Client: Which surface of the target, a PaaI family thioesterase from unclassified Salinisphaera, does this 68-residue minibinder cover?

Target: MSEVSPADIERMIADNVDLAEGFRFEVLDLADGARVKLHYNDRMLRLGGTISGPVLMMLVDTAMYAAVIAHAEHGQYGVTSHLNIEFLRRPPPAALIAKARLLRVGRRQVTGTVVIHSEGESRPVLHATGGYALFPPVRGA

Starting binder: SDDEQRRLLRLRQQFSESYQELGFKLLPDYEKKRVNLDLDPETGIMSVKVSDDQGDVVQEATLKLDVD

The predicted pose of the binder on its target:
Amino acid sequence: MSEVSPADIERMIADNVDLAEGFRFEVLDLADGARVKLHYNDRMLRLGGTISGPVLMMLVDTAMYAAVIAHAEHGQYGVTSHLNIEFLRRPPPAALIAKARLLRVGRRQVTGTVVIHSEGESRPVLHATGGYALFPPVRGA
Amino acid sequence: SDDEQRRLLRLRQQFSESYQELGFKLLPDYEKKRVNLDLDPETGIMSVKVSDDQGDVVQEATLKLDVD
Repeated sequence: MSEVSPADIERMIADNVDLAEGFRFEVLDLADGARVKLHYNDRMLRLGGTISGPVLMMLVDTAMYAAVIAHAEHGQYGVTSHLNIEFLRRPPPAALIAKARLLRVGRRQVTGTVVIHSEGESRPVLHATGGYALFPPVRGA
Repeated sequence: SDDEQRRLLRLRQQFSESYQELGFKLLPDYEKKRVNLDLDPETGIMSVKVSDDQGDVVQEATLKLDVD
């Protein structure tokens, strides 16, 4: 498989994650998975001034997507099979850093974790586990 | 195949759109909640369960994503 750069992944996020319109995702590195920064934008806030749950869920999914594309053969056609998300605390209105870590990369399944922190904070906002289903070509097909 | 690849891309897009819409409806207050999202890529059946800090399911939804 061709190697995919952080810039390539950022482009794929912008092109393939429709709900990412108006949000700026930066891929900080791809070691052992992916570290993805969501730059702060007032549109992340819900009424009442807290970052919305759907934005946090989008960042989880996007960080896993980035890690899977970078590290799994055929990852660009993979789909999420499950996400288990634990919301630990409400983040302040600031940029968020997601660290996706792949625990196993199999032929048909990827398993990983995501932790989200507010930029500069040591306590996590959210912890998640998840899986991606992969669809490699059938042998002889 | 090219058709299967297009189907998978559509499935991922619909999954993302769906959990965002459901997240607004099911998670007005997410602190100390757990969310389980499941998707069967063969059937397109997606489920969302929200549990509180006592482990009880307090919100849930099931829907079929249209990818055919």

Consultant: It covers an exposed strand edge and the neighbouring helices and loops. The binder's first strand pairs with that edge, its helix lies alongside, and the connecting loop contributes a tyrosine. All structures and binding outcomes here are computed predictions, not measurements.

Client: I'll call the best design so far the parent; edited residues are the binder's, their partners the target's. Round one is L9H/Q13I/Y30W/V35T. Helix residues L9 and Q13 meet Y77 and D18, loop residue Y30 hydrogen-bonds to I51's backbone, and strand residue V35 touches F87. Where does this stand?

Consultant: Far behind the parent in predicted binding. W30 still touches target F87 but loses the I51 bond, T35 keeps only backbone pairing, and both helix positions shift toward target N16. Any of these could contribute.

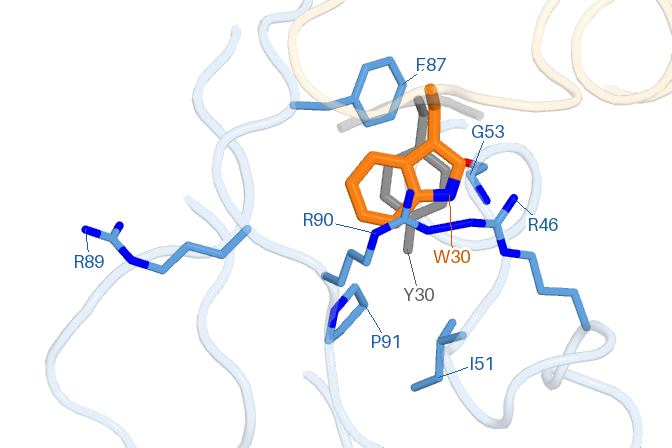
Y30W near target I51, F87 and R90, with the old side chain gray, the new orange and target residues blue. Here and below, any dashes link polar atoms that lie close in one sampled model; the discussion ignores those that don't recur across predictions.

Client: In Q20V/L37K, helix residue Q20 bonds to target P54's backbone, and strand residue L37 rests against M57 and L83. Is this a weaker or stronger partner?

Consultant: Much weaker, the prediction suggests. No reliable binding arrangement emerges; placing lysine's charge among hydrophobic side chains is a plausible cause.

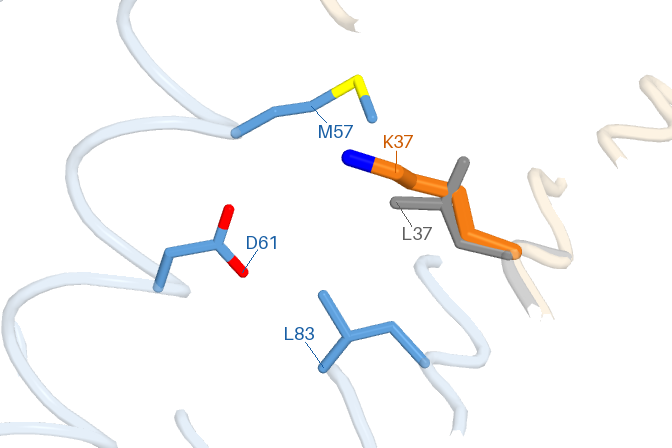
L37K with target M57, D61 and L83.

Client: How does R12W/Y19F/K33Y/L39V compare in affinity? On the helix, R12 bonds to target Q76 and G78 backbones, and Y19 to D61. K33 and L39 pair with F87 and S81.

Consultant: It is predicted to fall far short. F19 lacks the hydroxyl for target D61, Y33 loses its strand pairing, and W12 trades its backbone bonds for one to Y132. The lost hydrogen bonds probably matter.

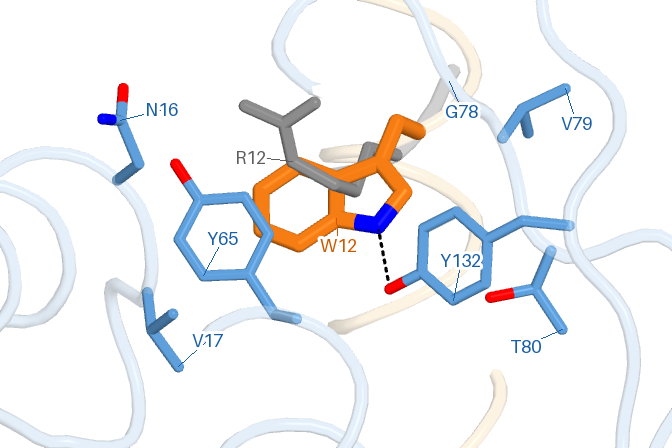
R12W with target N16, V17, Y65 and Y132.

Client: Where does E4I/L9M/Y30K/L37H stand? E4 grazes target F135, L9 touches Y77, Y30 lies against L56 and F87, and L37 against M57 and L83.

Consultant: Far behind, by prediction, with no dependable placement on the target. Making two hydrophobic contact sites more polar may be responsible.

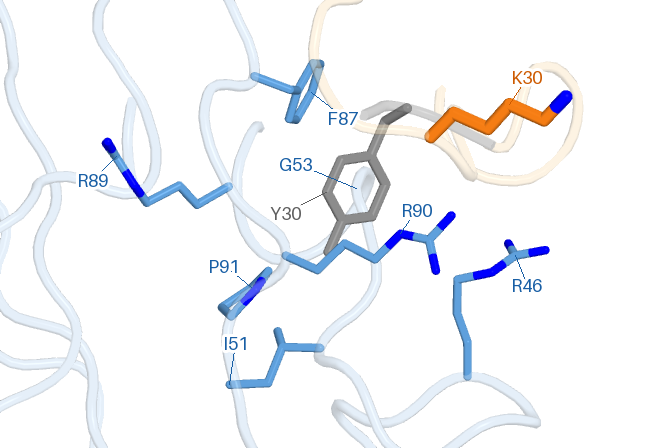
Y30K with target I51, F87 and R90.

Client: Is D2T/F24K weaker or stronger? Both are in the helix, where D2 has no lasting target contact and F24 touches P54.

Consultant: Stronger, the modelling suggests, so both edits enter the parent. K24 still touches target P54, and T2 stays free. Binder Y19 exchanges its D61 bond for one to target M57's backbone, but the contacts offer no clear explanation for the gain.

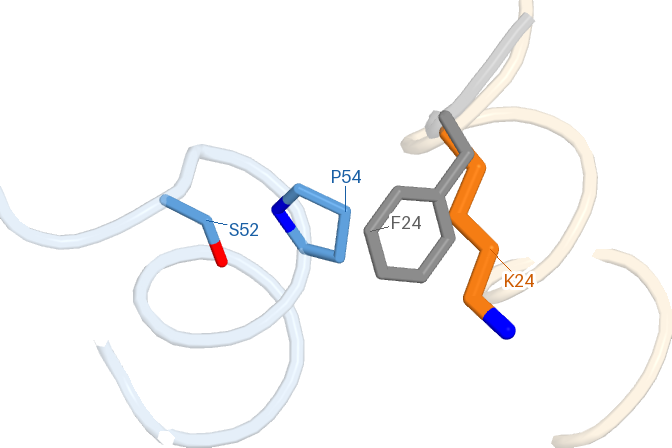
F24K with target S52 and P54.

Client: How does Y30M/D38Q compare with this new parent? Y30 nestles among target S52, G53, L56 and F87; strand residue D38 skims S81 and H82.

Consultant: Its predicted affinity falls short. M30 retains only target F87, while Q38 remains peripheral. Losing tyrosine's broad ring and hydroxyl is the likelier cost.

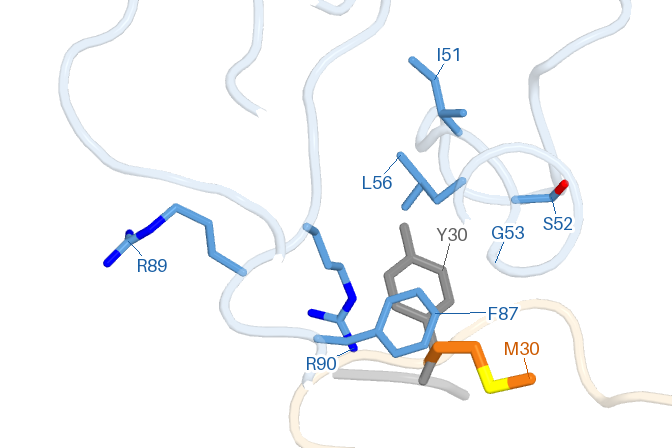
Y30M with target I51, L56 and F87.

Client: Where does E4Q/V35T/D38N/P41D land? E4 and D38 hardly reach the target, V35 pairs with I85, and loop residue P41 touches F135.

Consultant: Behind the parent in the predictions. T35 and D41 keep those partners, but binder Q5 and L9 lose their packing against target Y77. The responsible edit is unclear.

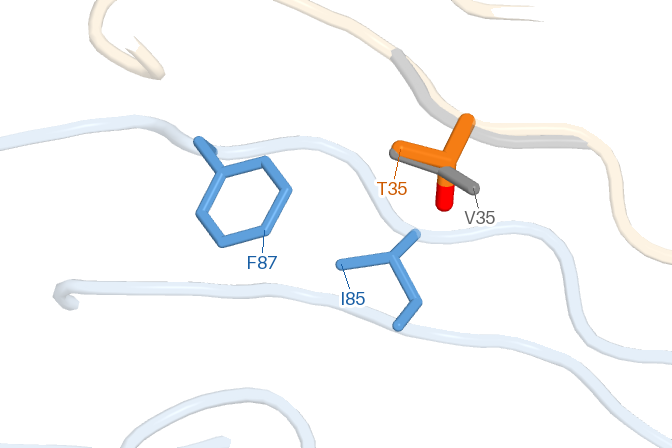
V35T with target I85 and F87.

Client: Is L27I/K33R weaker or stronger? Loop residue L27 leans on target F87, and K33 pairs with that residue's backbone.

Consultant: Weaker, as modelled. R33 preserves the pairing, but I27 contacts target M57 instead. Branching nearer the backbone may suit F87 less well, even with hydrophobicity preserved.

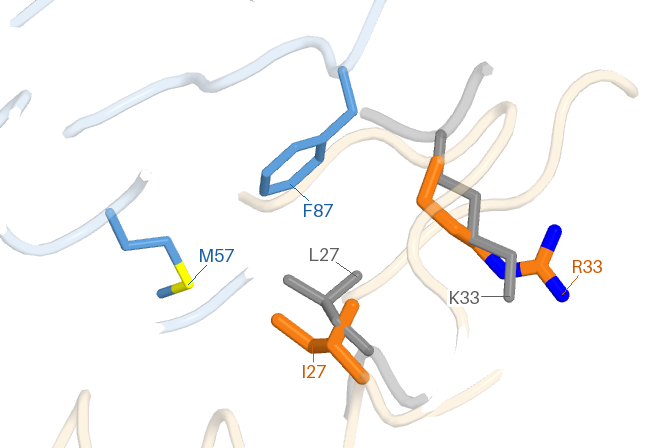
L27I/K33R with target M57 and F87.

Client: How does L8M/R12N compare? Helix residue L8 touches target F135, while R12 lies against Y65 and bonds to Q76 and G78.

Consultant: It falls short in computed affinity. M8 keeps its partner. N12 holds target G78 and touches V79 but loses Y65 and Q76, perhaps because asparagine lacks arginine's reach.

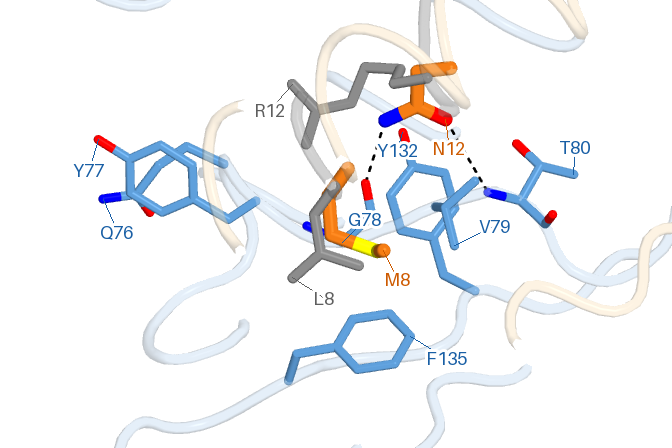
L8M/R12N with target Q76, G78, V79 and F135.

Client: Where does E4I/G23L/Y30L/D38S stand? E4 and D38 are peripheral, helix residue G23 grazes target P54 and M57, and Y30 bonds to I51.

Consultant: Behind, according to the prediction. L23 makes fuller contact with target P54 and M57, but L30 keeps only G53 and F87. The loop's loss may outweigh the added packing.

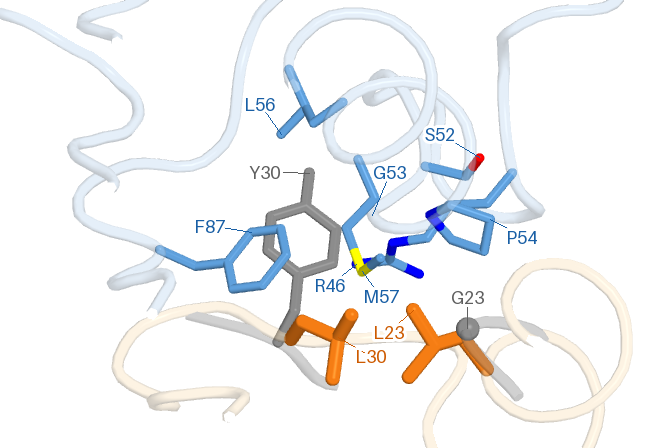
G23L/Y30L with target G53, P54, M57 and F87.

Client: Is R12L/Y30L weaker or stronger? Both original residues bond to target backbone, R12 at Q76 and G78, Y30 at I51.

Consultant: Much weaker, by prediction. L12 touches only target V79, and L30 only F87. Leucine side chains cannot hydrogen-bond, so two separate anchors probably loosen together.

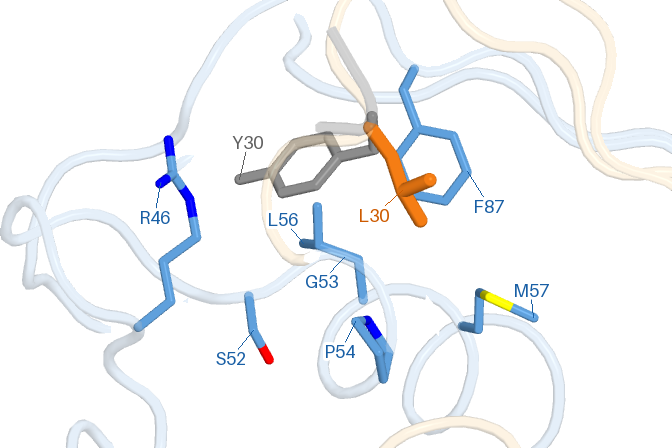
Y30L with target G53, L56 and F87.

Client: How does L8A/Q13R/S16E/V48M compare? L8 touches target F135 and Q13 skims D18. Neither S16 in the helix nor V48 in the second strand has a steady partner.

Consultant: It is predicted to outperform the parent, and replaces it. R13 forms a salt bridge with target D18, M48 reaches M57, and A8 retains F135. E16 touches target L19, though near the like-charged D61. The charge pairing and extra packing plausibly help, but no single edit can be credited.

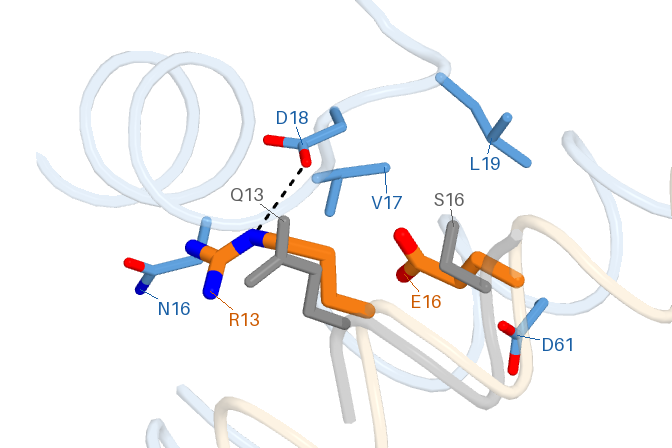
Q13R/S16E with target D18, L19 and D61.

Client: Where does L27S/P28E stand against that parent? L27 touches target F87, and P28's backbone bonds to R46.

Consultant: Behind it in predicted binding. E28 gains a salt bridge with target R46, but S27 disengages and binder R13 loses its bridge to D18. The new charge pair apparently cannot compensate.

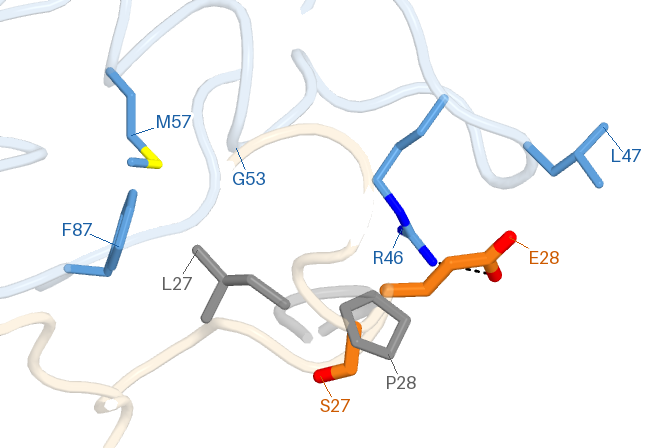
L27S/P28E with target R46 and F87.

Client: Is L11W/K32V weaker or stronger? Helix residue L11 rests on target V79, and K32 pairs with F87's backbone.

Consultant: Far weaker, the model indicates. W11 scarcely reaches target V79 despite its bulk, and V32 touches F87 without pairing. Poorer fit at both helix and strand may explain it.

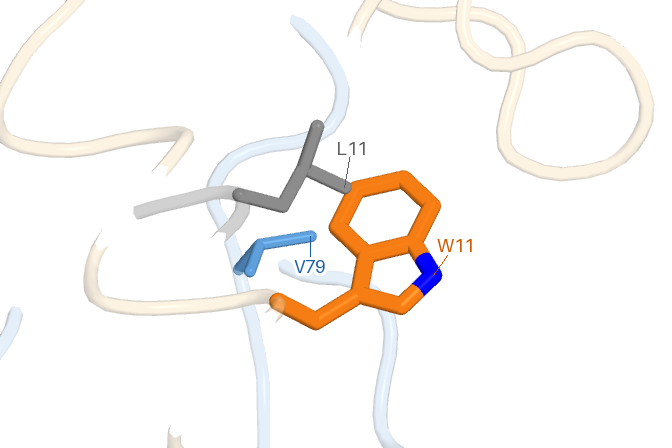
L11W with target V79.

Client: How does F15W/L27Q/Y30F/V35D compare? Helix residue F15 meets target T80, while L27, Y30 and V35 surround F87.

Consultant: Its expected affinity falls far short, and no trustworthy complex emerges. Polar replacements around target F87 are suspect; the effect of removing Y30's hydroxyl cannot be separated out.

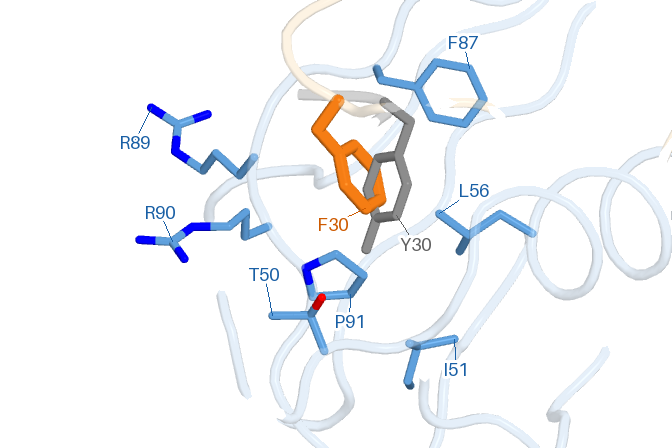
Y30F with target I51, L56 and F87.

Client: Where does R12K/F15L/Q20K/Y30A stand? R12 touches target Y65 and F15 touches T80, while Q20 and Y30 bond to P54 and I51.

Consultant: Far behind, as computed. K12 gains a salt bridge with target D61 and L15 keeps T80, but K20 loses P54 and A30 retains only F87. Emptying the tyrosine's site is probably costly.

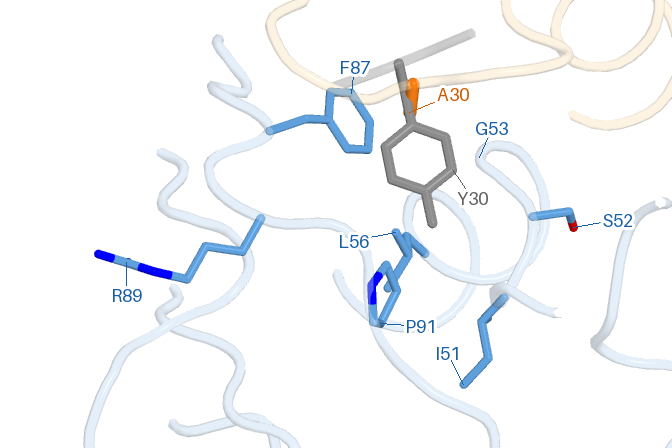
Y30A with target I51, L56, F87 and P91.

Client: Is E4L/Q20G/G23I/N36Y weaker or stronger? E4 grazes target P136, Q20 holds L19 and P54, G23 skims P54 and M57, and strand residue N36 bonds to N84.

Consultant: Weaker in the predictions. I23 settles against target G53, P54 and M57, and Y36 against H82 and N84. However, the hydrogen bonds from binder positions 20 and 36 disappear, and glycine may destabilize the helix.

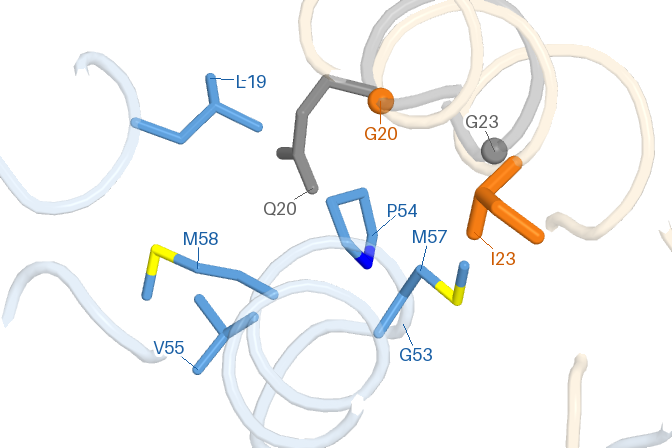
Q20G/G23I with target L19, P54 and M57.

Client: How does Y30L/L37F compare? Y30 fills the site between target I51 and F87, and L37 touches M57 and L83.

Consultant: It falls short in modelled affinity. F37 stays paired with target L83 but exchanges M57 for T80 and H82. L30 again loses the I51 bond and much of the packing, a likely contributor.

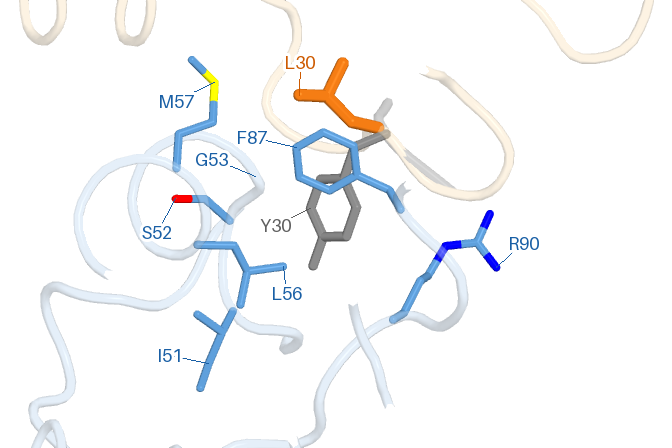
Y30L with target I51, G53 and F87.

Client: Which design is best overall?

Consultant: The one carrying D2T/F24K and L8A/Q13R/S16E/V48M. It is predicted to bind far better than the start, with a confidently modelled interface.

Its sequence: STDEQRRALRLRRQFEESYQELGKKLLPDYEKKRVNLDLDPETGIMSMKVSDDQGDVVQEATLKLDVD

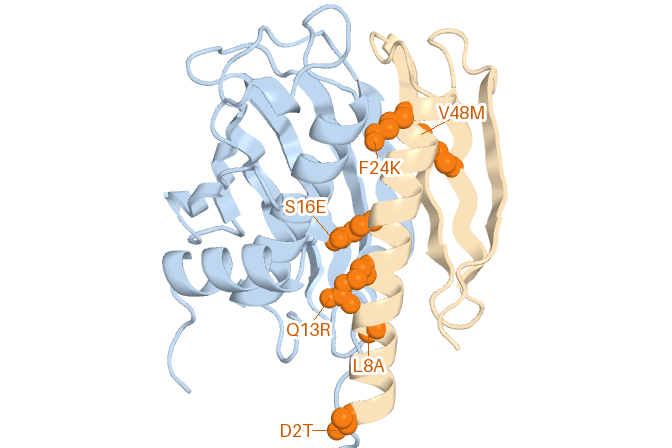
The final complex, with the target pale blue, the binder pale orange and side chains differing from the start as orange spheres.

Client: What does this target want from a binder?

Consultant: The predictions favor a strand whose backbone, at binder positions 32, 33, 35, 37 and 39, pairs with the target edge from S81 to F87. Hydrophobic side chains support it: L27 and V35 against target F87, and L37 against M57 and L83.

They also favor tyrosine at binder position 30, combining broad packing with a bond to target I51, and a long arginine at 12, against Y65. Every replacement at either position fares worse, though always alongside other edits. Elsewhere on the helix, the preferred design keeps L11 on target V79, F15 on T80, Y19 by M57 and D61, and Q20 bonded to P54. Its R13 opposite target D18 and M48 against M57 are favored as part of a group.

The changes to avoid, on these predictions, are polar or charged residues at binder positions 27, 35 and 37, disrupted strand pairing, and extra bulk bought at the expense of existing hydrogen bonds.